The target was the bacterial sulfur carrier protein ThiS: MKLTINGEDREVAGGTVLALLAELGLNPAATVVEHNHEIVERAAYQETALAEGDVLELVRIVGGG

The starting binder was a 118-residue nanobody: QVKLEESGGGLVQAGGSLRLSCAASGRTEDIVIMGWFRQTPGKERELVAAIVTGNDETHYADSVKGRFTISRDNAKSTVYLQMNSLKPEDTAVYYCAAMTFTDPDDYWGPGTQVTVSS

The predicted pose of the binder on its target:
Amino acid sequence: MKLTINGEDREVAGGTVLALLAELGLNPAATVVEHNHEIVERAAYQETALAEGDVLELVRIVGGG
Amino acid sequence: QVKLEESGGGLVQAGGSLRLSCAASGRTEDIVIMGWFRQTPGKERELVAAIVTGNDETHYADSVKGRFTISRDNAKSTVYLQMNSLKPEDTAVYYCAAMTFTDPDDYWGPGTQVTVSS
Repeated sequence: MKLTINGEDREVAGGTVLALLAELGLNPAATVVEHNHEIVERAAYQETALAEGDVLELVRIVGGG
Repeated sequence: QVKLEESGGGLVQAGGSLRLSCAASGRTEDIVIMGWFRQTPGKERELVAAIVTGNDETHYADSVKGRFTISRDNAKSTVYLQMNSLKPEDTAVYYCAAMTFTDPDDYWGPGTQVTVSS
């Protein structure tokens, strides 16, 4: 599945937002996710399905270590 | 709040197999991702495999795909890494990691050494 992540095309396994964070090794409590121009709340990460051509912005929260 | 302990590492010949275990204790109900990372001296820690605890979706680094399998025991909050067709390049300290929705810091085990001899 091809997605746009932080402005760059990337081939990923797909699935949910949470599965994508797992694939990328990103801590869900330390990552803010915008999916198709809408902020995804952490409670919805496991339920938010990704589709071919989706646009994501992933922003790391710095300072919590 | 979450404590991780790895086991199952050791010395094995190339082409052999090992199974790593990671037992989680404490507030294990908060864990949403568990995984295995590995590190060799002088290099950055790299993701090997990850599993999402809610639906058991799995992901693998390209270097281990087809050879390693991550799985878990829901009742015990334990994850496993089955490592088959081991190569000397797989030699590393393997760390179990856990991530939650509430703590921006990852939880790590102390690591277990895997050594693959040629």

The site comprised a target helix (L18 to L24), the following loop (G25 to A30), and nearby R42, Y45 and Q46. Binder residues V32 and I33 in CDR1, L47 in the framework, and A50, V52, E57 and H59 in CDR2 met the helix. CDR3 covered the loop, with M99 lying along it and D103, P104 and D106 hydrogen-bonding to target N27. Numbering runs sequentially along each chain, not by an antibody scheme.

All structures and binding outcomes here were predicted from modeled complexes, not measured. Mutations refer to the binder, and each trial was compared with the parent sequence, the best design up to that point.

## Trial 1: E57P/M99P/D105S

E57P/M99P/D105S was predicted to bind the target more loosely. Binder E57 had rested on target A19, M99 had spanned G25 to P28, and D105 had grazed N27. The variant could not be placed reliably. Proline restricts the backbone and lacks methionine's reach, but no single mutation could be blamed.

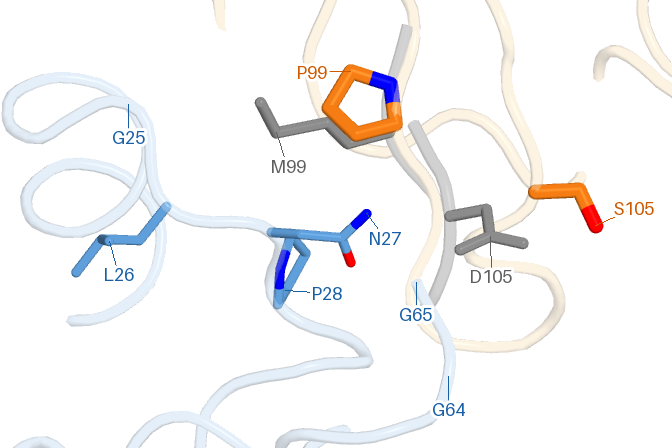
M99P/D105S overlaid on the parent pose near target G25 to P28, with old side chains gray, new ones orange and target residues blue. The close-ups each come from a single predicted structure, whose polar contacts are dashed; the description keeps to bonds found in a majority of the models.

## Trial 2: G54A/D103T

With G54A/D103T engineered in, the binder was expected to be a looser partner. Binder G54 had only brushed target Q46, while D103 had made a backbone hydrogen bond with N27. No dependable complex emerged. Either mutation might have altered the shape of its loop.

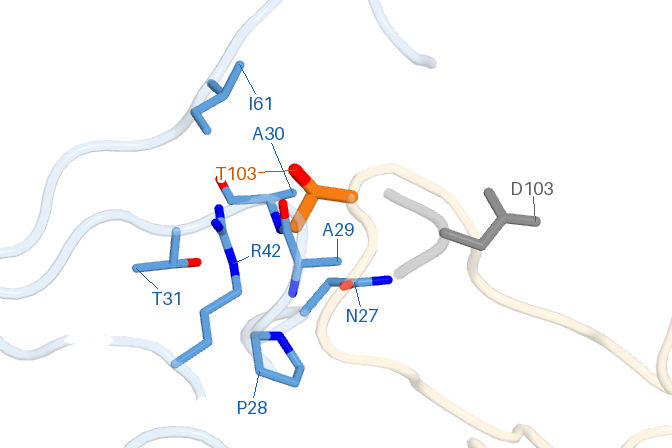
D103T overlaid on the parent pose near target N27, P28, A29 and A30.

## Trial 3: G54S/F101Y/T102N

G54S/F101Y/T102N left the modeled interaction essentially undisturbed. Y101 kept the phenylalanine's contacts with target L18, P28, R42 and Y45, so its hydroxyl seemed to add little. S54 and N102 remained at the fringes of Q46 and A29, respectively, and binder E57 lost its contact with A19. The starting design remained the parent sequence.

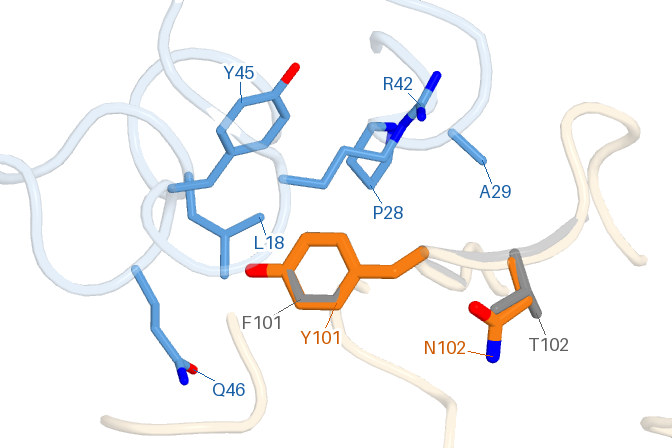
F101Y/T102N with target L18, P28, A29, R42 and Y45.

## Trial 4: G54N/E57I

With G54N/E57I, the binder was predicted to grip the target about as well as before. The amide of N54 offered a hydrogen bond to target Q46 that glycine had lacked, and I57 took over the contact with A19. An added bond and a more hydrophobic contact brought no net gain, and the pair was not kept.

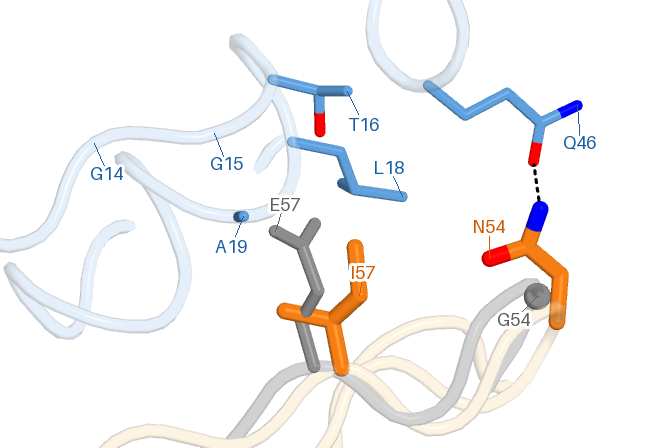
G54N/E57I with target L18, A19 and Q46.

## Trial 5: G54N/E57D/D106N

The computed affinity of G54N/E57D/D106N was higher than that of the parent sequence. N54 again bonded to target Q46, the shorter D57 no longer held steady contact with the target, and N106 preserved the bond to N27 without a negative charge. Binder L47 also gained a contact with G25.

Because G54N had brought no gain alongside E57I, its bond seemed an incomplete explanation. Shortening one acidic side chain or neutralizing the other may have helped. All three mutations entered the parent sequence.

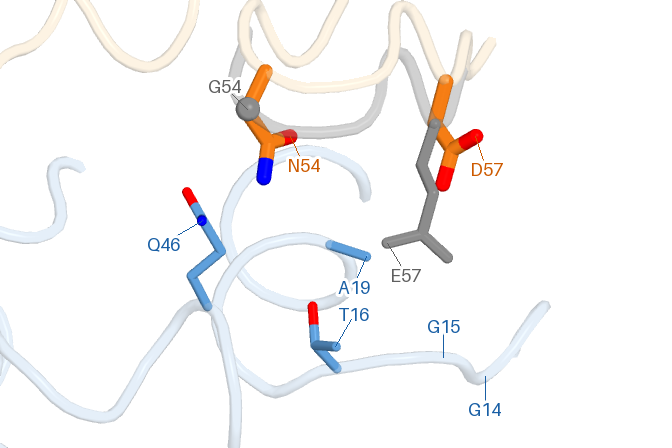
G54N/E57D with target T16, A19 and Q46.

## Trial 6: T100D/P104K

T100D/P104K was predicted to bind much more loosely. Binder T100 had skimmed target N27 to A29, while P104 had touched A30 and made a backbone hydrogen bond with N27. The variant had no well-defined binding mode. Both mutations put charges beside an uncharged stretch of loop, where shedding water may have been costly.

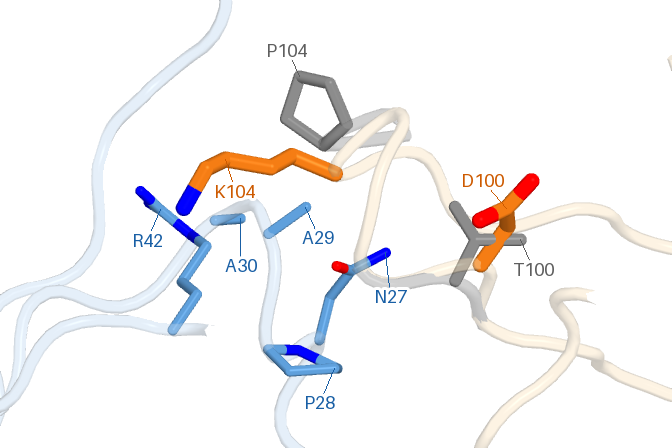
T100D/P104K overlaid on the parent pose near target N27 to A30.

## Trial 7: M99T

Given M99T alone, the binder was expected to be a far looser partner. Methionine had lain along target G25, L26, N27 and P28, and with threonine the model settled on no reliable arrangement. A short, branched, polar side chain probably could not cover the same surface.

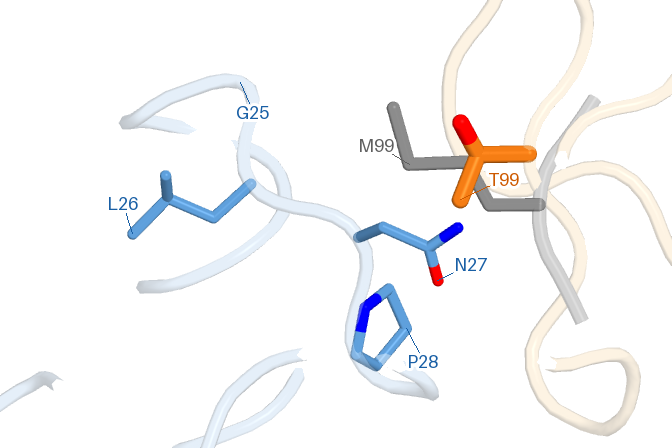
M99T with target G25, L26, N27 and P28.

## Trial 8: I33Q/D103N

I33Q/D103N severely undermined the modeled interaction. Binder I33 had bridged target L18, A22 and P28, and D103 had made its backbone bond with N27. The new complex was too uncertain to interpret. A polar amide seemed ill suited to the nonpolar patch around I33, though D103N could also have contributed.

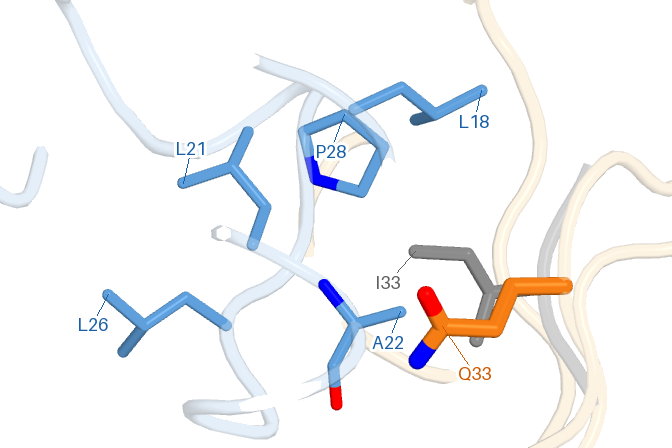
I33Q overlaid on the parent pose near target L18, A22 and P28.

## Trial 9: M99L/P104T

With M99L/P104T, the predicted grip was far worse. The mutations replaced the binder's methionine along target G25 to P28 and its proline beside N27 and A30, and no trustworthy pose resulted. Leucine is hydrophobic like methionine but shorter and branched, while threonine releases proline's backbone constraint. This trial could not separate the two effects.

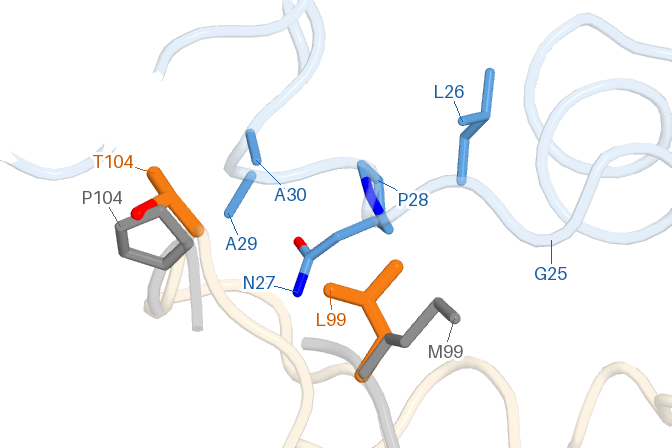
M99L/P104T overlaid on the parent pose near target G25 to A30.

## Trial 10: V32F

The computed affinity of V32F was far lower. Binder V32 had sat against target L18, whereas the phenylalanine variant could not be positioned with confidence. Both side chains are nonpolar, so the bulk of the ring was the likely difficulty.

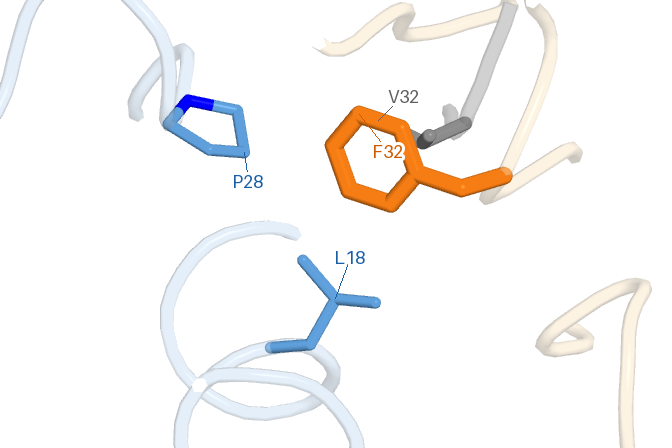
V32F with target L18 and P28.

## Trial 11: I33M

I33M was predicted to bind much more loosely. Isoleucine had fitted against target L18, A22 and P28, but methionine gave no convincing complex. Hydrophobicity alone was apparently insufficient. Methionine and the glutamine tried earlier are both longer and more flexible, suggesting that the patch suited isoleucine's compact, branched shape.

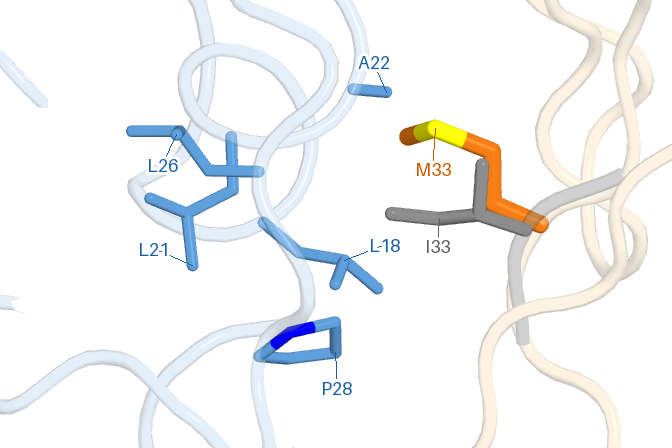
I33M overlaid on the parent pose near target L18, A22 and P28.

## Trial 12: N54E/M99D/N106D

Carrying N54E/M99D/N106D, the binder was expected to be a far looser partner. N54 and N106 had bonded to target Q46 and N27, respectively, and M99 had covered G25 to P28. The variant's placement was unresolved. Of the three added negative charges, D99 was the most suspect, given the result for M99T, but it was not tested alone.

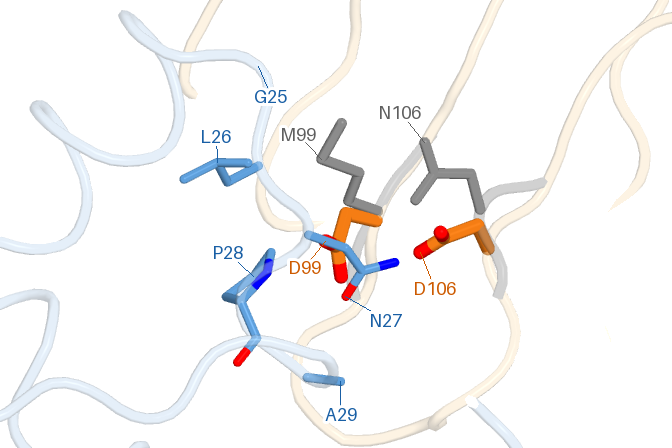
M99D/N106D overlaid on the parent pose near target G25 to A29.

## Trial 13: F101L

F101L reinforced the modeled interaction. In the parent sequence, F101 had contacted target L18, P28 and Y45, while L101 retained only P28. The contacts did not explain the gain. Since tyrosine had also been tolerated, the ring was probably acceptable but unnecessary, and leucine may have let CDR3 settle more easily. F101L joined the parent sequence.

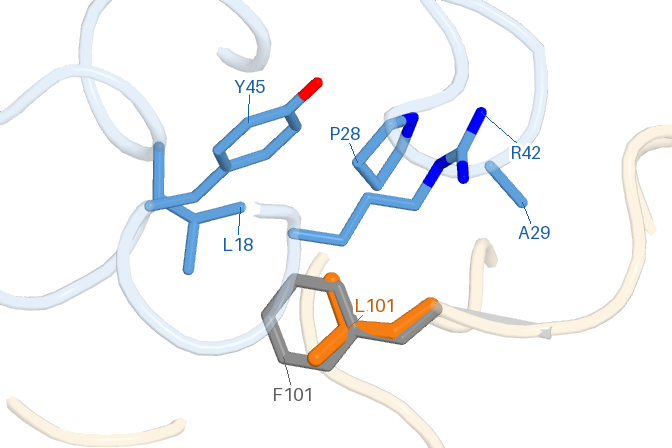
F101L with target L18, P28 and Y45.

## Trial 14: I33M/N54Q/M99N

With I33M/N54Q/M99N, the predicted grip was far worse. Binder I33 had met target L18, A22 and P28, and M99 had met L26 to P28, while N54 by now only grazed Q46. No clear pose was found. I33M had already been damaging by itself, so the result said little about the other mutations.

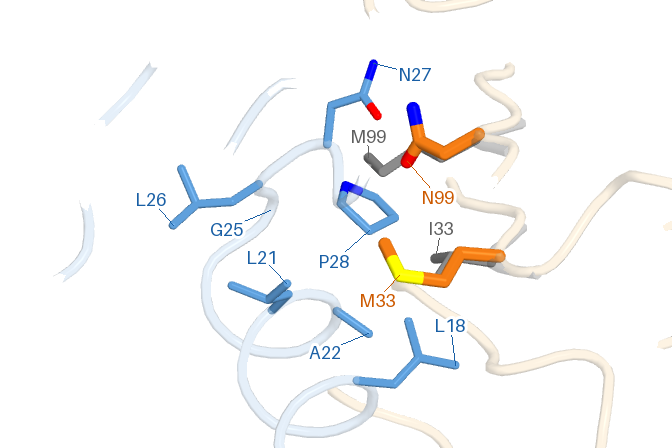
I33M/M99N with target L18, A22 and G25 to P28.

## Trial 15: P104T

The computed affinity of P104T was about the same as that of the parent sequence. T104 lost the backbone bond with target N27 but touched A29 as well as A30, apparently an even exchange. This tolerance pointed to M99L as the likelier problem in trial 9, although the parent sequence had since changed. P104T alone was not adopted.

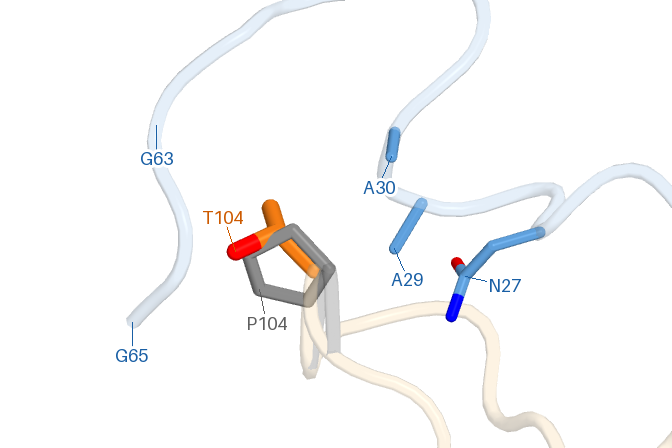
P104T with target N27, A29 and A30.

## Trial 16: H59G/P104T

H59G/P104T was predicted to bind the target more tightly. Binder H59 had bonded to the backbone of target A19 and lain against A19, A22 and E23, whereas G59 merely brushed E23. Binder V52 and D57 gained contacts with A19, and T104 again met A29 and A30.

Because P104T alone had been neutral, the gain was probably due to H59G or to the combination. Removing the histidine may have let CDR2 sit closer to the helix. Both mutations were kept.

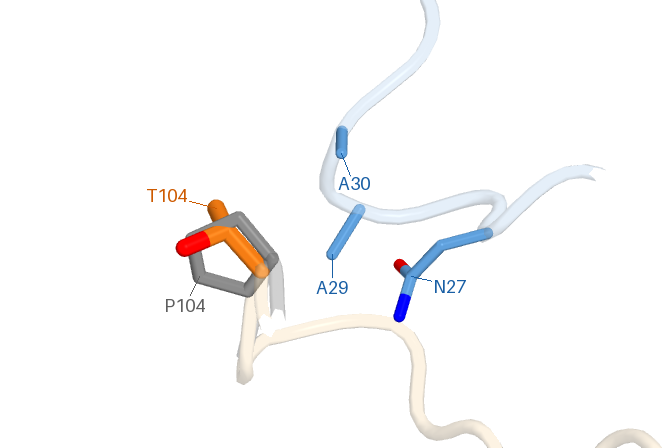
P104T with target N27, A29 and A30.

## The final design

The best design carried G54N/E57D/H59G/F101L/P104T/D106N. Its interface was modeled with confidence, and it was predicted to bind far better than the starting nanobody.

Its sequence was: QVKLEESGGGLVQAGGSLRLSCAASGRTEDIVIMGWFRQTPGKERELVAAIVTNNDDTGYADSVKGRFTISRDNAKSTVYLQMNSLKPEDTAVYYCAAMTLTDTDNYWGPGTQVTVSS

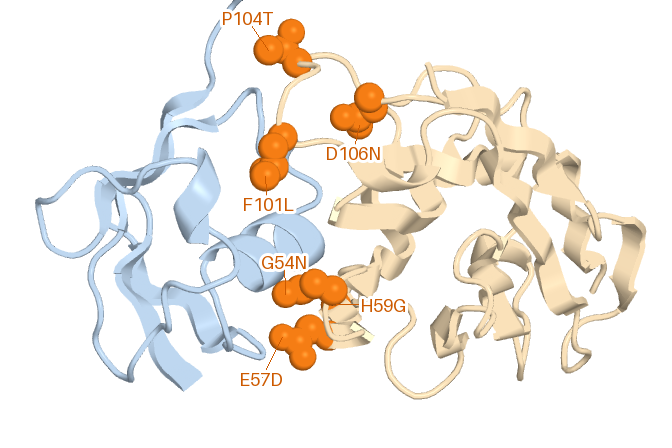
The final complex, with the target pale blue, the binder pale orange and side chains that differ from the start as orange spheres.

## What the target wanted

The predictions favored a closely fitted nonpolar core: a small V32 against target L18, a branched I33 across L18, A22 and P28, and a long, flexible M99 along L26 to P28. Binder F37, L47, A50 and V52 extended this surface, though they were never varied.

Around the core, the predictions favored less bulk, with leucine at binder position 101 against target P28 and, alongside T104, glycine at 59. Position 104 accepted proline or threonine beside A30. The favored polar contacts were binder N54 with target Q46, and N106 and the backbone bond of D103 with N27, while D57 lay against A19. None of these polar residues was shown to help on its own.

The clearest changes to avoid were an aromatic ring at binder position 32, a longer side chain at 33, and replacement of M99. Variants that altered D103 or added charges along the target loop also fared poorly in the models, though always in combination with other mutations.